Engineer: What is the target, and where does the binder sit?

Analyst: It is a toll/interleukin-1 receptor domain-containing protein from Bacteroides ovatus. The site is mostly helical and mixes hydrophobic side chains with charged ones.

Engineer: The target sequence is MKYKYDVFISYSRRDYVDESYNVIPGNAIAEIQNVFDENGITYWFDKDGIYSGQEFIEIITGAIAESKILIFISSKHSNESMWTAGEIFEALDGEKAIIPVKIDNSQYNKKFKLLIRPLDYIDYLENPKNALKDLLRAINKVKEDIAQKQREEEKLREEREAEAKKEKIKKKSVFWQKTANV

The starting minibinder, 72 residues long, is SEEEYRRFQGRFALYILSKKFGDEDPEIGKRMRDLLDDPDATYEEYEDLFEEALERAEQNPRFRKRLLRFRR

Structure prediction before any mutation:
Amino acid sequence: MKYKYDVFISYSRRDYVDESYNVIPGNAIAEIQNVFDENGITYWFDKDGIYSGQEFIEIITGAIAESKILIFISSKHSNESMWTAGEIFEALDGEKAIIPVKIDNSQYNKKFKLLIRPLDYIDYLENPKNALKDLLRAINKVKEDIAQKQREEEKLREEREAEAKKEKIKKKSVFWQKTANV
Amino acid sequence: SEEEYRRFQGRFALYILSKKFGDEDPEIGKRMRDLLDDPDATYEEYEDLFEEALERAEQNPRFRKRLLRFRR
């Protein structure tokens, strides 16, 4: 068992809910979730946003580890947040695919911009429908790459098990020959 | 409170970087661990040290090579 989720959604709560905790009508994050639901993309999304303590750190790092992809929702809010900076760094170190989705014209947080600026990004603001289509395509590419890797690993494992069986049979045969001679 | 939440955000980010890079640069690794152990550390102290440590990580050849692996 390798992955519980296709996607971890890294975002600022300020892009999703207003000060009264009502979902902002027409927000990009809700639209992305709707498209994921419609296309069977599983995701980790923390809508409550209230965390403290070491147990929370392990929950978040575990959720990132159990996801194939981290999607970074880039906005003026998320680019000012050390929360998303920590999540991005965890994903980079875990060798997770990172897909930036720009929902405004803000610059990347200077704390991680050199690490994610070279990555291909999805420009949601320019054309949301096309952005969502491109996002699904990118996700499915990563899923297929992972599936191909898993098939290759399974073939290698089967080859090692077959070779180990051959060696075990050889050793057993030599053992019986030695006892029969002496 | 909002101040406690901000402080936790800073601590979270610094903790992650400390675990992932702190052994690659013993001087800044020690400074990160010392700050994480300081009960009086502020958000601004976490933020400043995170920025300094990340600049070092971006200049570290081993660490950069590891981070750039998936981009090729």

Analyst: All structures and binding effects here are computed; none of these binders has been made or tested.

Engineer: What happens with Leu17Val, Leu54Gln and Leu67Ile in the binder?

Analyst: Predicted affinity is about the same. Val17 in helix 1 still touches target Phe89. Gln54 in helix 3 keeps leucine's partners and adds a hydrogen bond to the backbone of target Lys111, while Ile67 in helix 4 holds target Leu92 but loses Leu115. Gain and loss may cancel. The start remains the parent sequence, the one we build on.

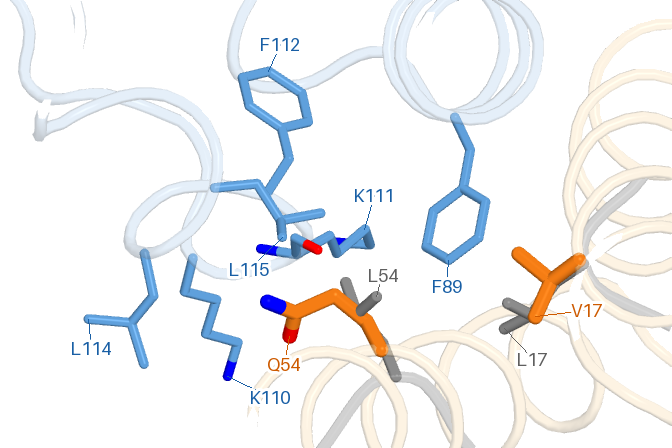
Leu54Gln and Leu17Val near target Phe89 and Lys111, with old side chains gray, new ones orange and target residues blue. Throughout, dashed lines are the polar contacts of just the one model drawn; some don't hold up in repeat predictions, and the text doesn't count them.

Engineer: And Lys20Phe, Tyr43Ala and Phe63Tyr?

Analyst: This design is predicted to bind more tightly and becomes the parent sequence. Position 20 in helix 1 trades salt bridges to target Glu90 and Asp93 for packing against Leu92 and Asp93, while binder Lys19 takes over Glu90. Ala43 gives up target Met82, and Tyr63 stays against target Phe89. No single change can be credited.

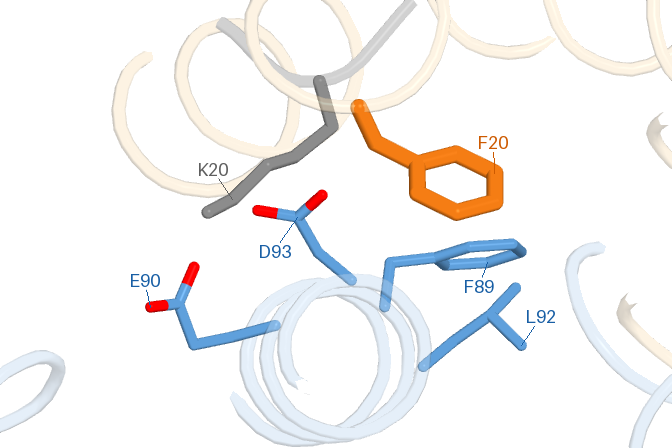
Lys20Phe beside target Phe89, Glu90, Leu92 and Asp93.

Engineer: What about Lys19Glu, Phe70Tyr and Arg72Lys?

Analyst: Predicted binding is far weaker, with no reliable placement of the binder. Glu19 puts a negative charge where lysine pairs with target Glu90, so repulsion is plausible. In the parent sequence, Phe70 lies against target Leu92, Glu95 and Lys96, and Arg72 only grazes the target; their replacements may also matter.

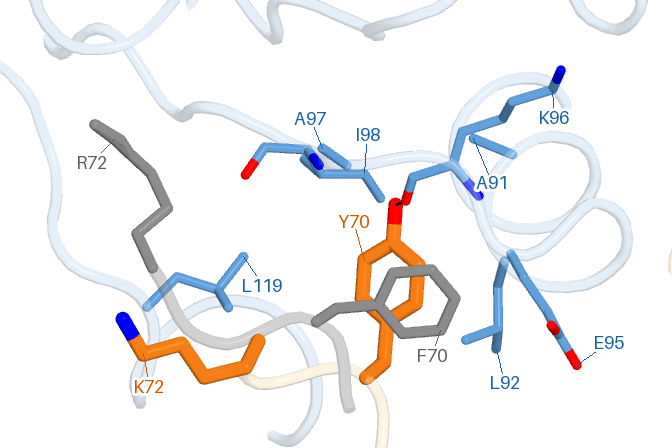
Phe70Tyr and Arg72Lys near target Leu92, Glu95, Lys96 and Ile98.

Engineer: How do Phe20Arg, Arg66Lys and Phe70Ser fare?

Analyst: Together they are expected to enhance affinity, and all carry forward. Arg20 leaves target Leu92, rests on Phe89 and restores the salt bridges to Glu90 and Asp93, as binder Lys19 loses its own. Its long, positive side chain seems suited to an aromatic ring bordered by acids. Lys66 keeps the bridge to target Asp93. Ser70 loses target Lys96 but hydrogen-bonds to the backbone of Leu92, which a phenyl ring cannot do.

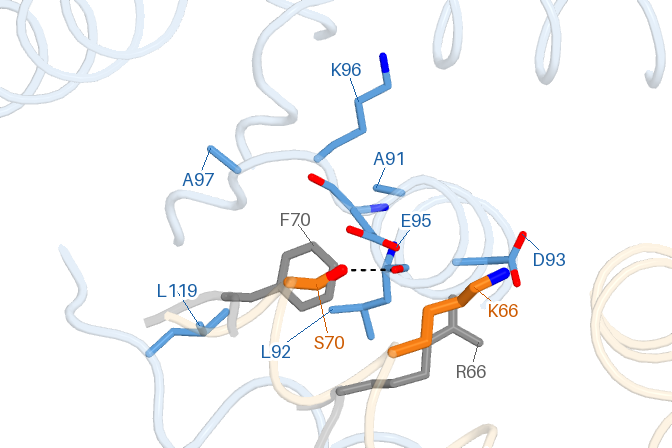
Phe70Ser and Arg66Lys with target Leu92, Asp93, Glu95 and Lys96.

Engineer: What does Ile16His do?

Analyst: It is expected to reduce affinity sharply. Ile16 in helix 1 sits against target Glu90, and with histidine no dependable complex emerges. A polar ring may fit this spot less well than a branched hydrocarbon.

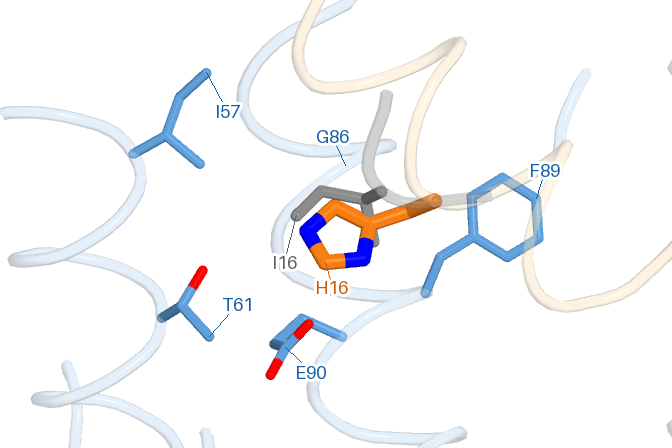
Ile16His among target Ile57, Gly86, Phe89 and Glu90.

Engineer: And Phe12Met, Ala13His and Glu47Asp?

Analyst: Predicted affinity is lower, and the binder sits differently. Phe12 in helix 1 covers target Ile57, Trp83 and Gly86, whereas Met12 meets target Asp93. Position 13 moves from target Met82 to Phe89, and position 47 loses its hold on Met82. Removing the ring while enlarging its neighbour may unseat the helix.

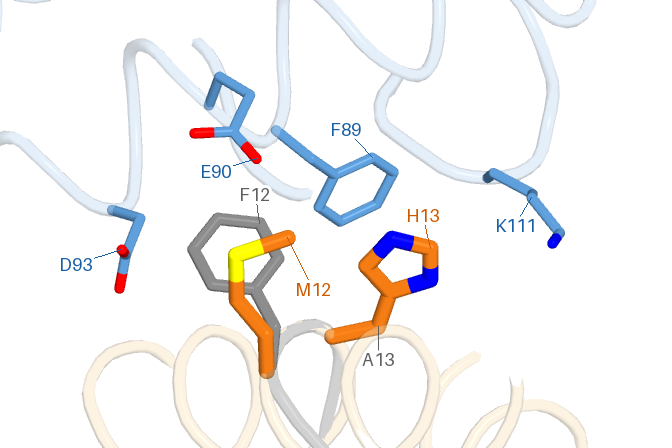
Phe12Met and Ala13His, with the old binder overlaid on the new pose, near target Phe89, Glu90 and Asp93.

Engineer: What comes of Ile16Asn, Arg20His and Leu67Ile?

Analyst: This is expected to be a much weaker binder. The pose shifts, with Asn16 touching target Gly86 and Phe89 as well as Glu90, and position 67 moving from target Leu92 to Leu115. His20, shorter than arginine and mostly neutral, contacts target Phe89 and Leu92 without salt bridges. Phe20 lacks those too in an earlier parent sequence, so their loss may be only part of the cause.

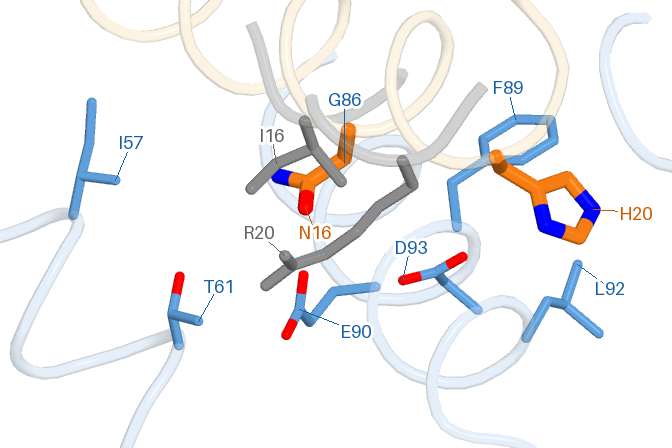
Arg20His and Ile16Asn near target Gly86, Phe89, Glu90 and Asp93.

Engineer: How about Glu2Tyr, Ala13Met and Tyr15Leu?

Analyst: The design is predicted to bind far more weakly, and its position is uncertain. These helix 1 changes remove the charge that pairs Glu2 with target Arg14, and the hydroxyl of Tyr15, a residue that hydrogen-bonds to target Gln54. Met13 could also crowd target Met82, which alanine already reaches.

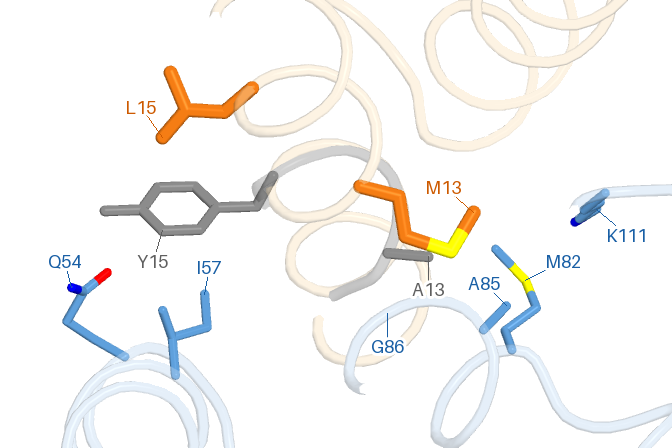
Ala13Met and Tyr15Leu with target Gln54, Ile57 and Met82.

Engineer: And Gln9Thr, Leu67Val and Arg71Leu?

Analyst: Predicted affinity is much lower, with no trustworthy arrangement to inspect. In the parent sequence, Gln9 rests on target Met82 and Trp83, Leu67 touches target Leu92, and Arg71 hydrogen-bonds to the target backbone at Leu114 and Leu115. Each replacement is shorter and may fail to preserve those contacts.

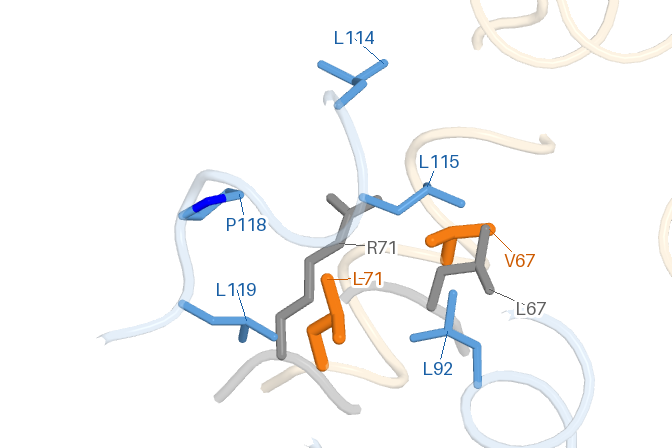
Arg71Leu and Leu67Val beside target Leu92, Leu114, Leu115 and Leu119.

Engineer: What do Glu47Arg, Glu51Trp and Tyr63Leu give?

Analyst: They are expected to reduce affinity greatly, and the binder finds no clear seat. Glu47 touches target Met82 and Glu51 pairs with target Lys111, so replacing them makes helix 3 more positive near a lysine, which may be unfavorable. Leu63 also lacks the ring and hydroxyl with which tyrosine engages target Phe89 and Asp93.

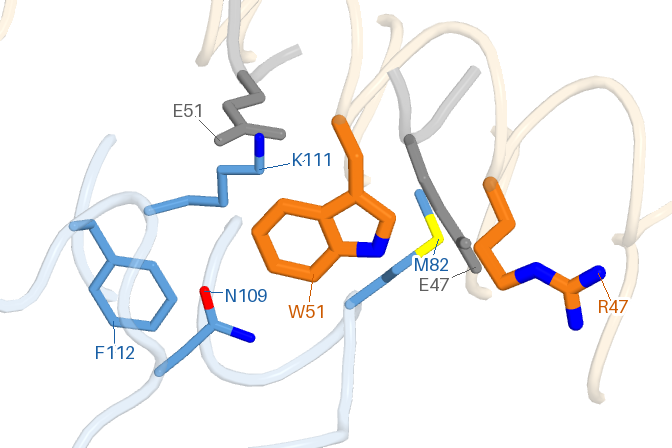
Glu51Trp and Glu47Arg near target Met82 and Lys111.

Engineer: What about Glu2Asp, Tyr15Leu and Phe50Leu?

Analyst: Predicted binding is much weaker, and the geometry is unresolved. Asp2 keeps its charge but has less reach toward target Arg14, and Leu50 removes a ring lying on target Met82 and Ala85. Both designs containing Tyr15Leu fare badly, which suggests the tyrosine matters, though neither isolates it.

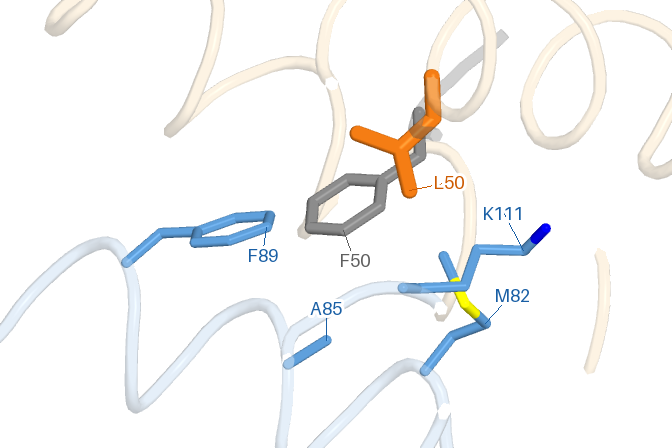
Phe50Leu among target Met82, Ala85, Phe89 and Lys111.

Engineer: And Arg20Lys, Glu24Leu and Lys66Arg?

Analyst: This design is expected to be a far weaker binder, with no convincing docked position. Positions 20 and 66, both paired with target Asp93, return to starting residues that also make that pairing, and Glu24 has no consistent target contact. The contacts do not explain this result.

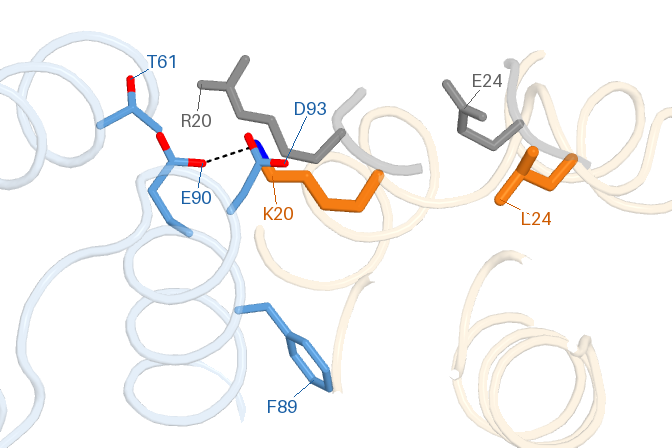
Arg20Lys and Glu24Leu with target Phe89, Glu90 and Asp93.

Engineer: What does Arg71Leu do alone?

Analyst: Predicted affinity is far lower. Leu71 in helix 4 touches target Leu115 and Leu119, but its side chain cannot donate arginine's hydrogen bonds to the backbone of Leu114 and Leu115. Binder Asp48 also loses its salt bridge to target Lys111. Despite the surrounding leucines, this spot seems to prefer a donor, and this change could account for the earlier loss in the design containing it.

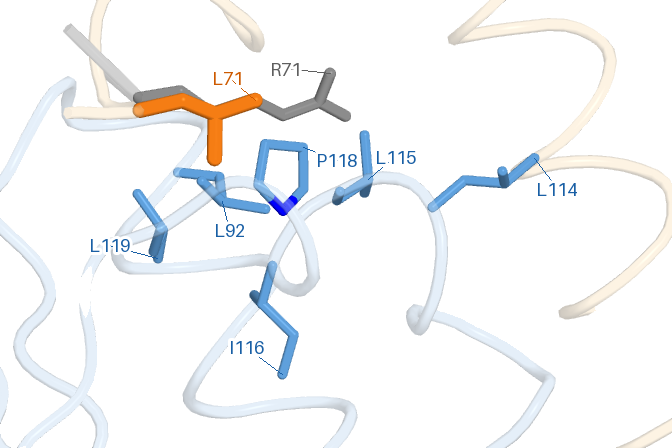
Arg71Leu near target Leu114, Leu115 and Leu119.

Engineer: And Gly10Val?

Analyst: It is expected to reduce affinity substantially. Gly10 in helix 1 only brushes target Met82, whereas valine presses against it. Meanwhile binder Glu47, Asp48 and Phe50 lose contact with target Met82, Lys111 and Ala85, respectively. Although helix 1 gains packing, the added bulk may push helix 3 away.

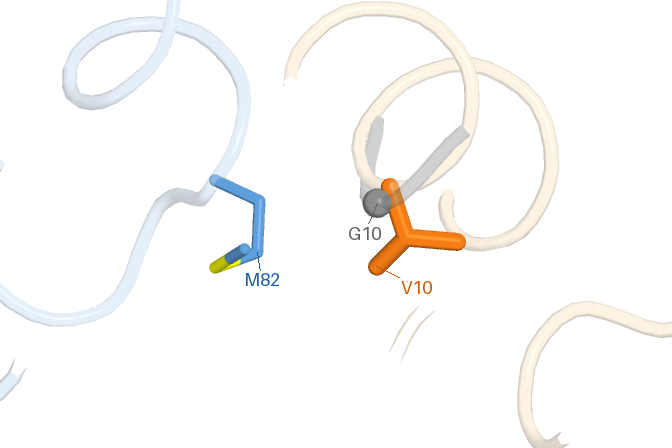
Gly10Val beside target Met82.

Engineer: How does Gln9Asp fare?

Analyst: Predicted binding is stronger, and the change is kept. Asp9 in helix 1 touches target Met82 and Trp83 just as glutamine does. The differences lie in helix 3: Leu54 gains target Leu114 and Glu55 pairs with target Lys110, while Asp48 and Glu51 lose their bridges to target Lys111. The gain belongs to Asp9, but its own contacts do not show why.

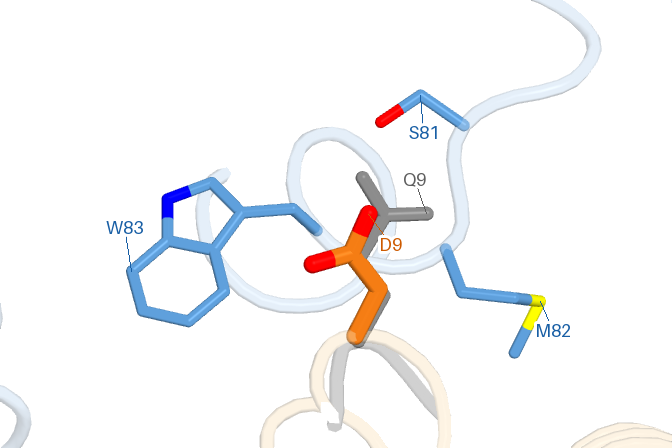
Gln9Asp with target Ser81, Met82 and Trp83.

Engineer: Which design is best overall?

Analyst: That one, which is predicted to bind far more tightly than the start. It carries Gln9Asp, Lys20Arg, Tyr43Ala, Phe63Tyr, Arg66Lys and Phe70Ser.

Its sequence is SEEEYRRFDGRFALYILSKRFGDEDPEIGKRMRDLLDDPDATAEEYEDLFEEALERAEQNPRYRKKLLRSRR

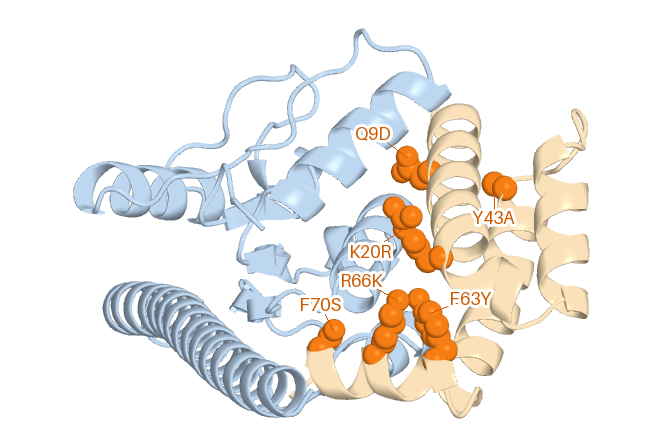
The final complex, with the target pale blue, the binder pale orange and side chains that differ from the start as orange spheres.

Engineer: So what does this target want from a binder?

Analyst: The predictions favor a hydrophobic centre: binder Phe12 against target Ile57 and Trp83, Phe50 against target Met82, Leu17 and Leu54 against target Phe89, and Ile16 against target Glu90.

Around it they favor complementary charge, with binder Arg20, Lys66 and Arg69 facing the target's Glu90, Asp93 and Glu95, and binder Glu2 and Glu55 facing its Arg14 and Lys110. They also favor hydrogen bonds from binder Tyr15 and Tyr63 to target side chains, and from Ser70 and Arg71 to the target backbone.

Single changes give the clearest guidance. On the binder, the predictions favor aspartate over glutamine at 9, and avoiding valine's bulk at 10, histidine at 16 and leucine at 71. Grouped changes suggest, less firmly, that it is best to avoid stripping the interface of its aromatic rings or helix 3 of its acids.